# Reading a minibinder's interface with a MafI family immunity protein

The binder covers a mostly helical surface of its target, a MafI family immunity protein from Bacillales, where acidic side chains lie among histidines, hydrophobic residues and a few positive charges. All structures and outcomes here come from computation, and none reflects a measured affinity.

Target sequence: MYPNQSQNIIRIVKETSGMPKKDMDIIFELLDHNEWGVALEHLCSTIIEERIIIQRDVFEAIKKIGELMEMDPNIWSQLIHLIQ

Starting binder, 73 residues: MPRFIRDLYKLSREELRLYRRSREERIEAHRRFLRFKASGRASRGEVRRAGERAERARAYYNFVRAFLAELHQ

The predicted pose of the binder on its target:
């Protein structure tokens, strides 16, 4: 029973420079099917794999969504190492 | 809950390939399941089998993450 997170995740994707188009398309398809958790998980793992540098506000937005959805913090915790 | 790999940078080339393959397979199986479920052209059996495949792929991905995390503890 969580608020719709699609717009928040879309905003994060747009603020994450260097996201491969393939992974953006995957995330948007997942959001179209209301798979917000899977979408956020894919977003985080892509940032890690591609070693994308993010701003702290991007990290905090991801953390906030993950906490709201009661997701495992290990999904985003490694992103701390990629904050500029 | 399986642990995410703390430092992806520490994986060998082969370990990284294993991780990436399991992640890719998990996502593709999940997307296939969603497309079958939404299409209206797949039988109930095909949708069920796609869902079971997606669950197995997720379980394997979680196992790979836990295994690699344990290995690099």
């Amino acid at each position: 029973m969580y608020p719709n997170q699609s717009q928040n995740i879309i905003r994060i994707v747009k603020e994450t420079s260097g996201m491969p188009k393939k992974d953006m398309d995957i995330i948007f398809e997942l959001l179209d099917h209301n798979e917000w958790g899977v979408a956020l998980e894919h977003l985080c793992s892509t940032i890690i794999e591609e070693r994308i540098i993010i701003q702290r506000d991007v990290f905090e937005a991801i953390k906030k969504i993950g906490e709201l959805m009661e997701m495992d913090p290990n999904i985003w915790s490694q992103l701390i190492h990629l904050i500029q | 809950m399986p642990r995410f790999i703390r430092d992806l940078y520490k994986l060998s080339r082969e370990e990284l390939r294993l991780y990436r393959r399991s992640r890719e397979e998990r996502i593709e199986a999940h997307r296939r399941f969603l497309r079958f479920k939404a299409s209206g052209r797949a039988s109930r059996g095909e949708v069920r089998r796609a869902g079971e495949r997606a669950e197995r792929a997720r379980a394997y991905y979680n196992f790979v993450r836990a295994f690699l995390a344990e290995l690099h503890q």

Each step makes one replacement in the binder and is compared with the reference, the best design so far.

## Contacts along the binder's first helix

Q: Binder L34 rests against target H33 and E35. What does L34A do?

A: It brings a predicted loss. The variant cannot be placed reliably, so its contacts are unknown, but alanine is probably too short to cover this patch.

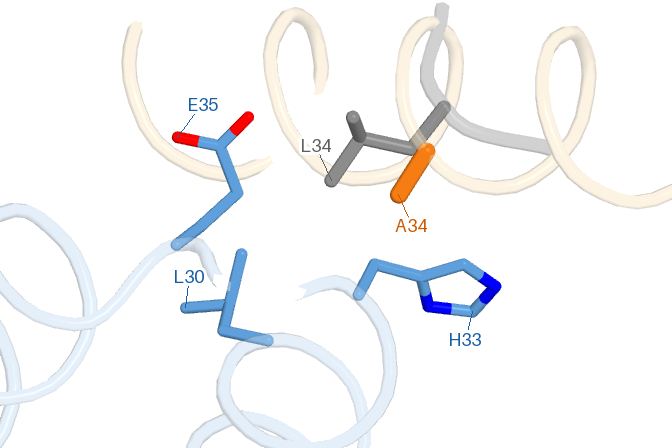
L34A beside target L30, H33 and E35, with the old side chain gray, the new one orange and target residues blue. Only one of the repeated predictions is pictured each time, with dashes for its possible hydrogen bonds; the discussion ignores those that don't recur across predictions.

Q: Binder R23 forms salt bridges with target D23 and E49 and hydrogen bonds with S45, T46 and the H42 backbone. How does R23V fare?

A: It is computed to be unfavorable. No dependable binding geometry emerges, plausibly because valine lacks arginine's reach, charge and hydrogen bond donors.

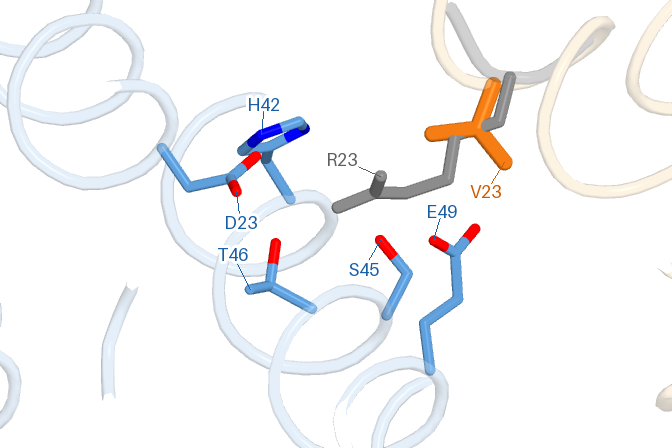
R23V laid onto the earlier design's pose, with target D23, H42, S45, T46 and E49.

Q: Binder R31 lies against target I26 and pairs with E29. What follows from R31Y?

A: A predicted loss follows, and the binder's placement is uncertain. Tyrosine gives up the charge, and its rigid ring may fit poorly here.

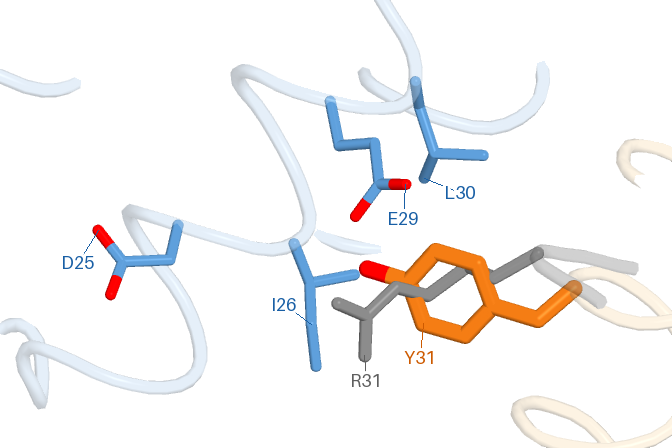
R31Y near target D25, I26, E29 and L30.

Q: What happens when L34Q replaces the leucine touching target H33 and E35?

A: The predicted loss is large. There is no trustworthy pose to inspect, though a polar amide may be a poor substitute for leucine's nonpolar surface.

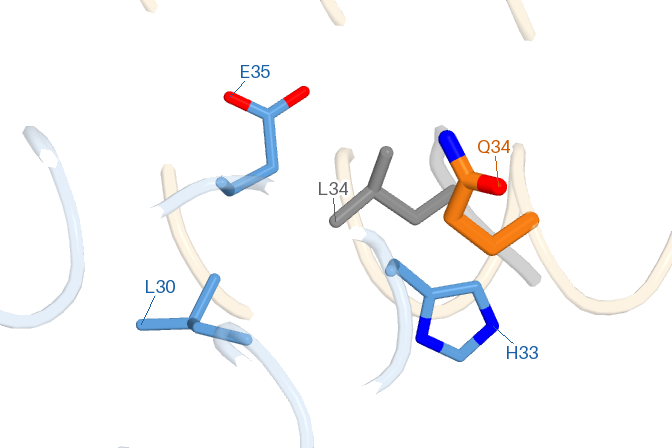
L34Q with target L30, H33 and E35.

Q: Binder Y19 leans on target E49. What is the effect of Y19K?

A: The replacement is computed to be unfavorable, with no reliable docking. Lysine could in principle pair with the glutamate, so the result suggests that the ring's broad surface matters more.

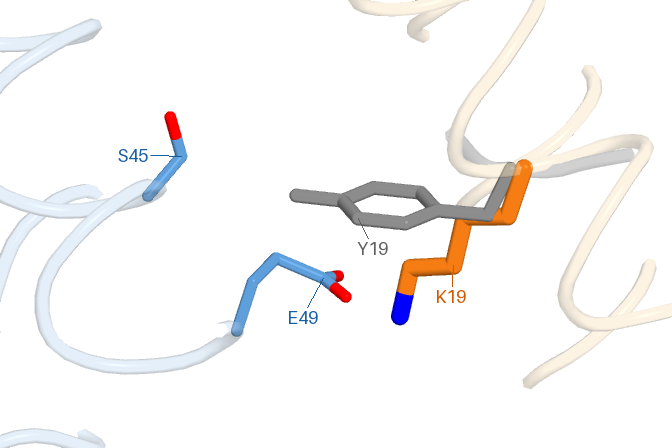
Y19K beside target S45 and E49.

Q: Binder R20 forms a salt bridge with target E49 and sits near the like charge of target R51. How does R20N compare?

A: It gives a predicted loss, and its contacts are unresolved. Giving up the salt bridge likely costs more than a short, neutral side chain saves in repulsion.

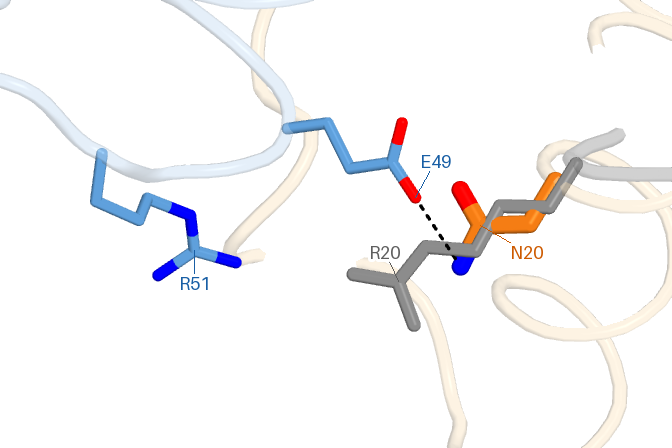
R20N with target E49 and R51.

Q: Binder R35 pairs with target E29. What comes of R35M?

A: The result is a predicted loss, leaving the starting design as the reference. The pose is uncertain, but methionine's inability to form a salt bridge is a likely cause.

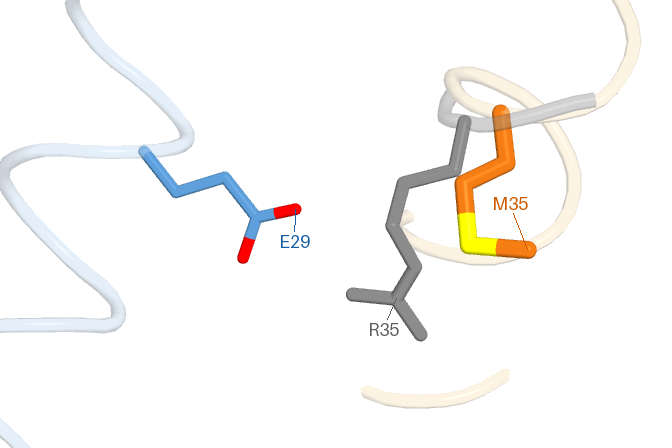
R35M beside target E29.

## The binder's N-terminal loop

Q: Binder F4 sits against target Q78. What does F4Y do?

A: It yields a large predicted gain and becomes the reference. Y4 hydrogen bonds to target E41 and nestles against E41, D72, N74 and I75, while the backbone of binder I5 gains a hydrogen bond to target Q78. The added hydroxyl appears to help seat the ring in this partly polar site, positioning the loop.

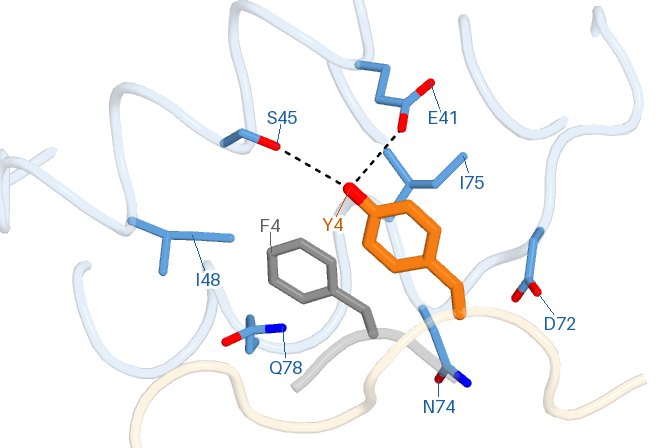
F4Y among target E41, S45, I48, D72, N74, I75 and Q78.

Q: Binder D7 only grazes target Q78. How does D7T fare?

A: It is computed to be unfavorable. T7 makes no lasting target contact, and binder Y4 loses its hydrogen bond to target E41 and its packing with D72 and I75. Aspartate may help indirectly by shaping the loop.

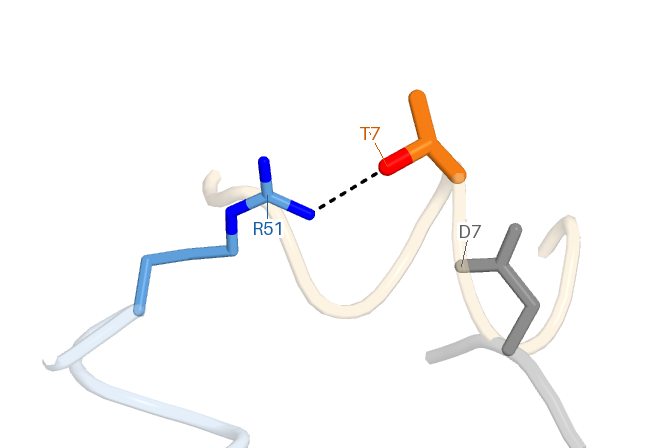
D7T near target R51, with the old binder laid onto the new pose.

## The helix beside target I26 to H33

Q: Binder R31 contacts target I26 and forms a salt bridge with E29. What is the effect of R31L?

A: A predicted gain results, and L31 joins Y4 in the reference. Leucine fits against target E29 and L30. Since tyrosine gave a loss here, compact aliphatic packing seems to be what repays the missing salt bridge, although that comparison preceded F4Y.

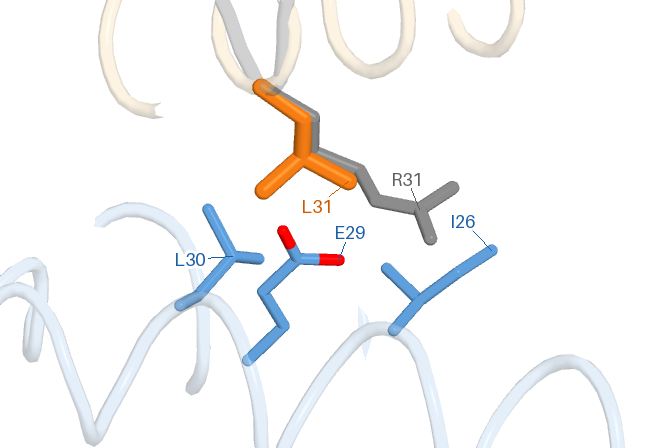
R31L with target I26, E29 and L30.

Q: In this reference, binder L34 touches target H33. What follows from L34V?

A: It is computed to be strongly unfavorable. Valine still touches H33, while distant binder Y9 loses its hydrogen bond to the target I48 backbone. The local contacts do not explain so large a drop; valine's shorter reach and lower helix propensity may contribute.

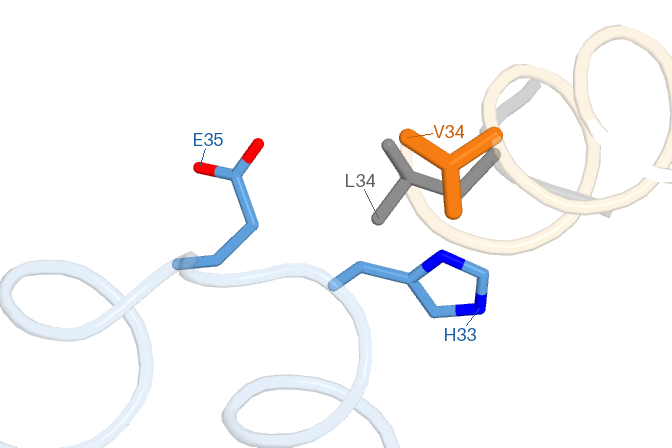
L34V beside target H33 and E35.

## The loop and the center of the interface

Q: Binder Y4 lies against target E41, D72, N74 and I75. How does Y4R compare?

A: It causes a large predicted loss. R4 finds no stable partner despite the nearby acids. Binder L8 loses its backbone hydrogen bond to target Q78, and binder Y9 loses its hold on target I48. Binder R23 and I27 gain contacts with target T46 and I26, respectively, but these apparently cannot replace a ring that anchors the loop.

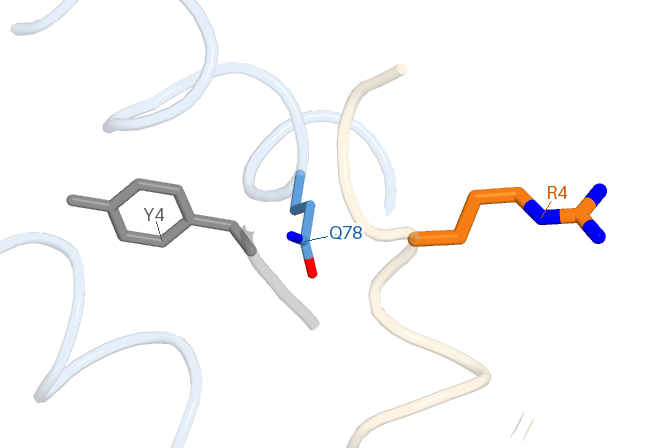
Y4R near target Q78, with the old binder laid onto the new pose.

Q: Binder R23 now hydrogen bonds to target H42, touches S45 and pairs with E49. What does R23T do?

A: The predicted loss is large. Threonine merely brushes H42. Binder Y9, Y19 and Y61 lose contacts with target I48, S45 and E41, respectively, though binder E24 gains a salt bridge to target K22. Like valine, threonine is probably too short for this polar network and lacks the charge it favors.

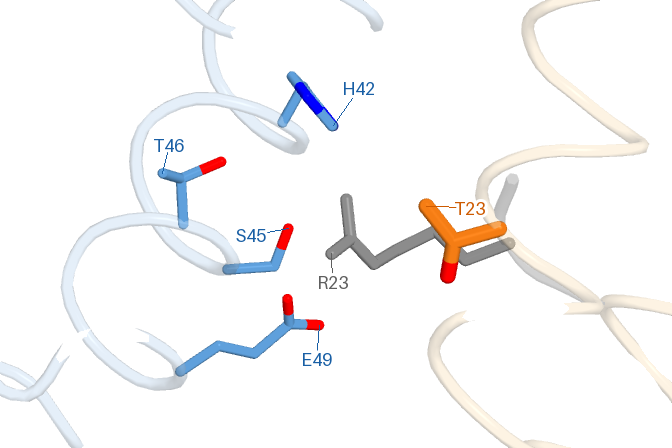
R23T with target H42, S45, T46 and E49.

## The edges of the interface

Q: Binder Y9 rests on target I48 and R51 and hydrogen bonds to the I48 backbone. What comes of Y9D?

A: It is computed to be favorable and enters the reference. D9 forms a salt bridge with target R51, and binder R23 gains hydrogen bonds to target S45, T46 and the H42 backbone. Binder Y4 stops touching target E41, and the backbones of binder R6 and L8 lose hydrogen bonds to target Q78. The charge pair and a better seated R23 likely outweigh those costs.

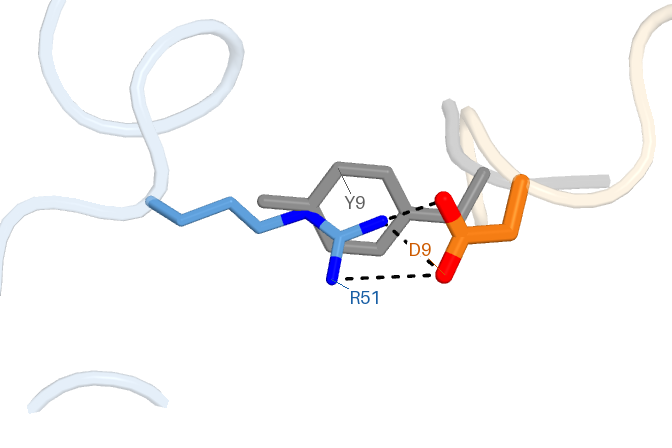
Y9D beside target R51, with the old binder laid onto the new pose.

Q: Binder L34 now meets both target H33 and E35. How does its isomer fare in L34I?

A: The replacement brings a predicted loss. Isoleucine keeps both partners, but binder Y4 loses contact with target I75, and binder R23 loses its bond to the target H42 backbone. As with valine, branching near the backbone may subtly shift the helix.

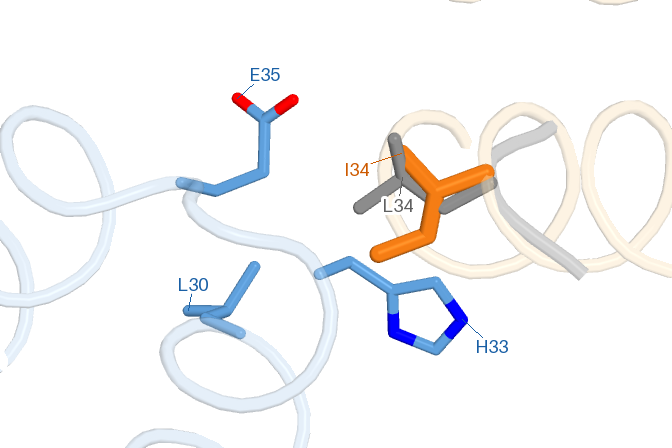
L34I with target L30, H33 and E35.

Q: Binder I5 hydrogen bonds through its backbone to target Q78. What is the effect of I5A?

A: It is computed to be unfavorable. A5 only skims Q78, although binder R65 gains a salt bridge with target E41. Alanine has the same backbone groups, so the larger side chain presumably helps hold them in place.

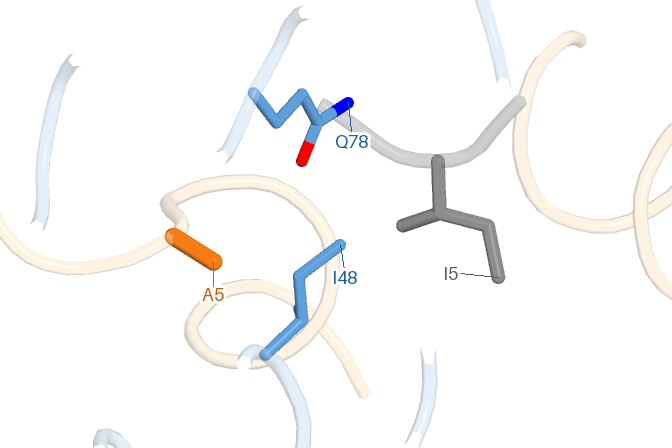
I5A near target I48 and Q78, with the old binder laid onto the new pose.

## The interface as a whole

The best design carries F4Y, Y9D and R31L, a large predicted gain over the start, and its interface is modelled with confidence.

Final sequence: MPRYIRDLDKLSREELRLYRRSREERIEAHLRFLRFKASGRASRGEVRRAGERAERARAYYNFVRAFLAELHQ

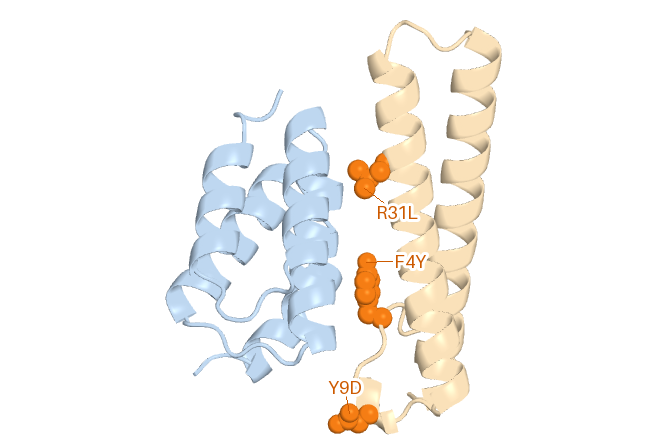
The final complex, with the target pale blue, the binder pale orange and the side chains changed by F4Y, Y9D and R31L as orange spheres.

Along the binder's helix, the predictions favor long, positive side chains facing the target's acids. R23 is central, reaching target H42, S45, T46 and E49, while binder R20 and R35 pair with target E49 and E29. Packing comes from tyrosine at binder position 19 and leucines at 31 and 34.

In the binder's loop, the predictions favor tyrosine at 4 against target N74 and I75, isoleucine at 5 beside target Q78, aspartate retained at 7, and aspartate at 9 opposite target R51.

They disfavor short, neutral side chains at binder positions 20 and 23, methionine at 35, tyrosine at 31, and positive charges in place of the rings at 4 and 19. At position 34, smaller, polar and beta-branched substitutes all give predicted losses, so even a conservative change from leucine is best avoided.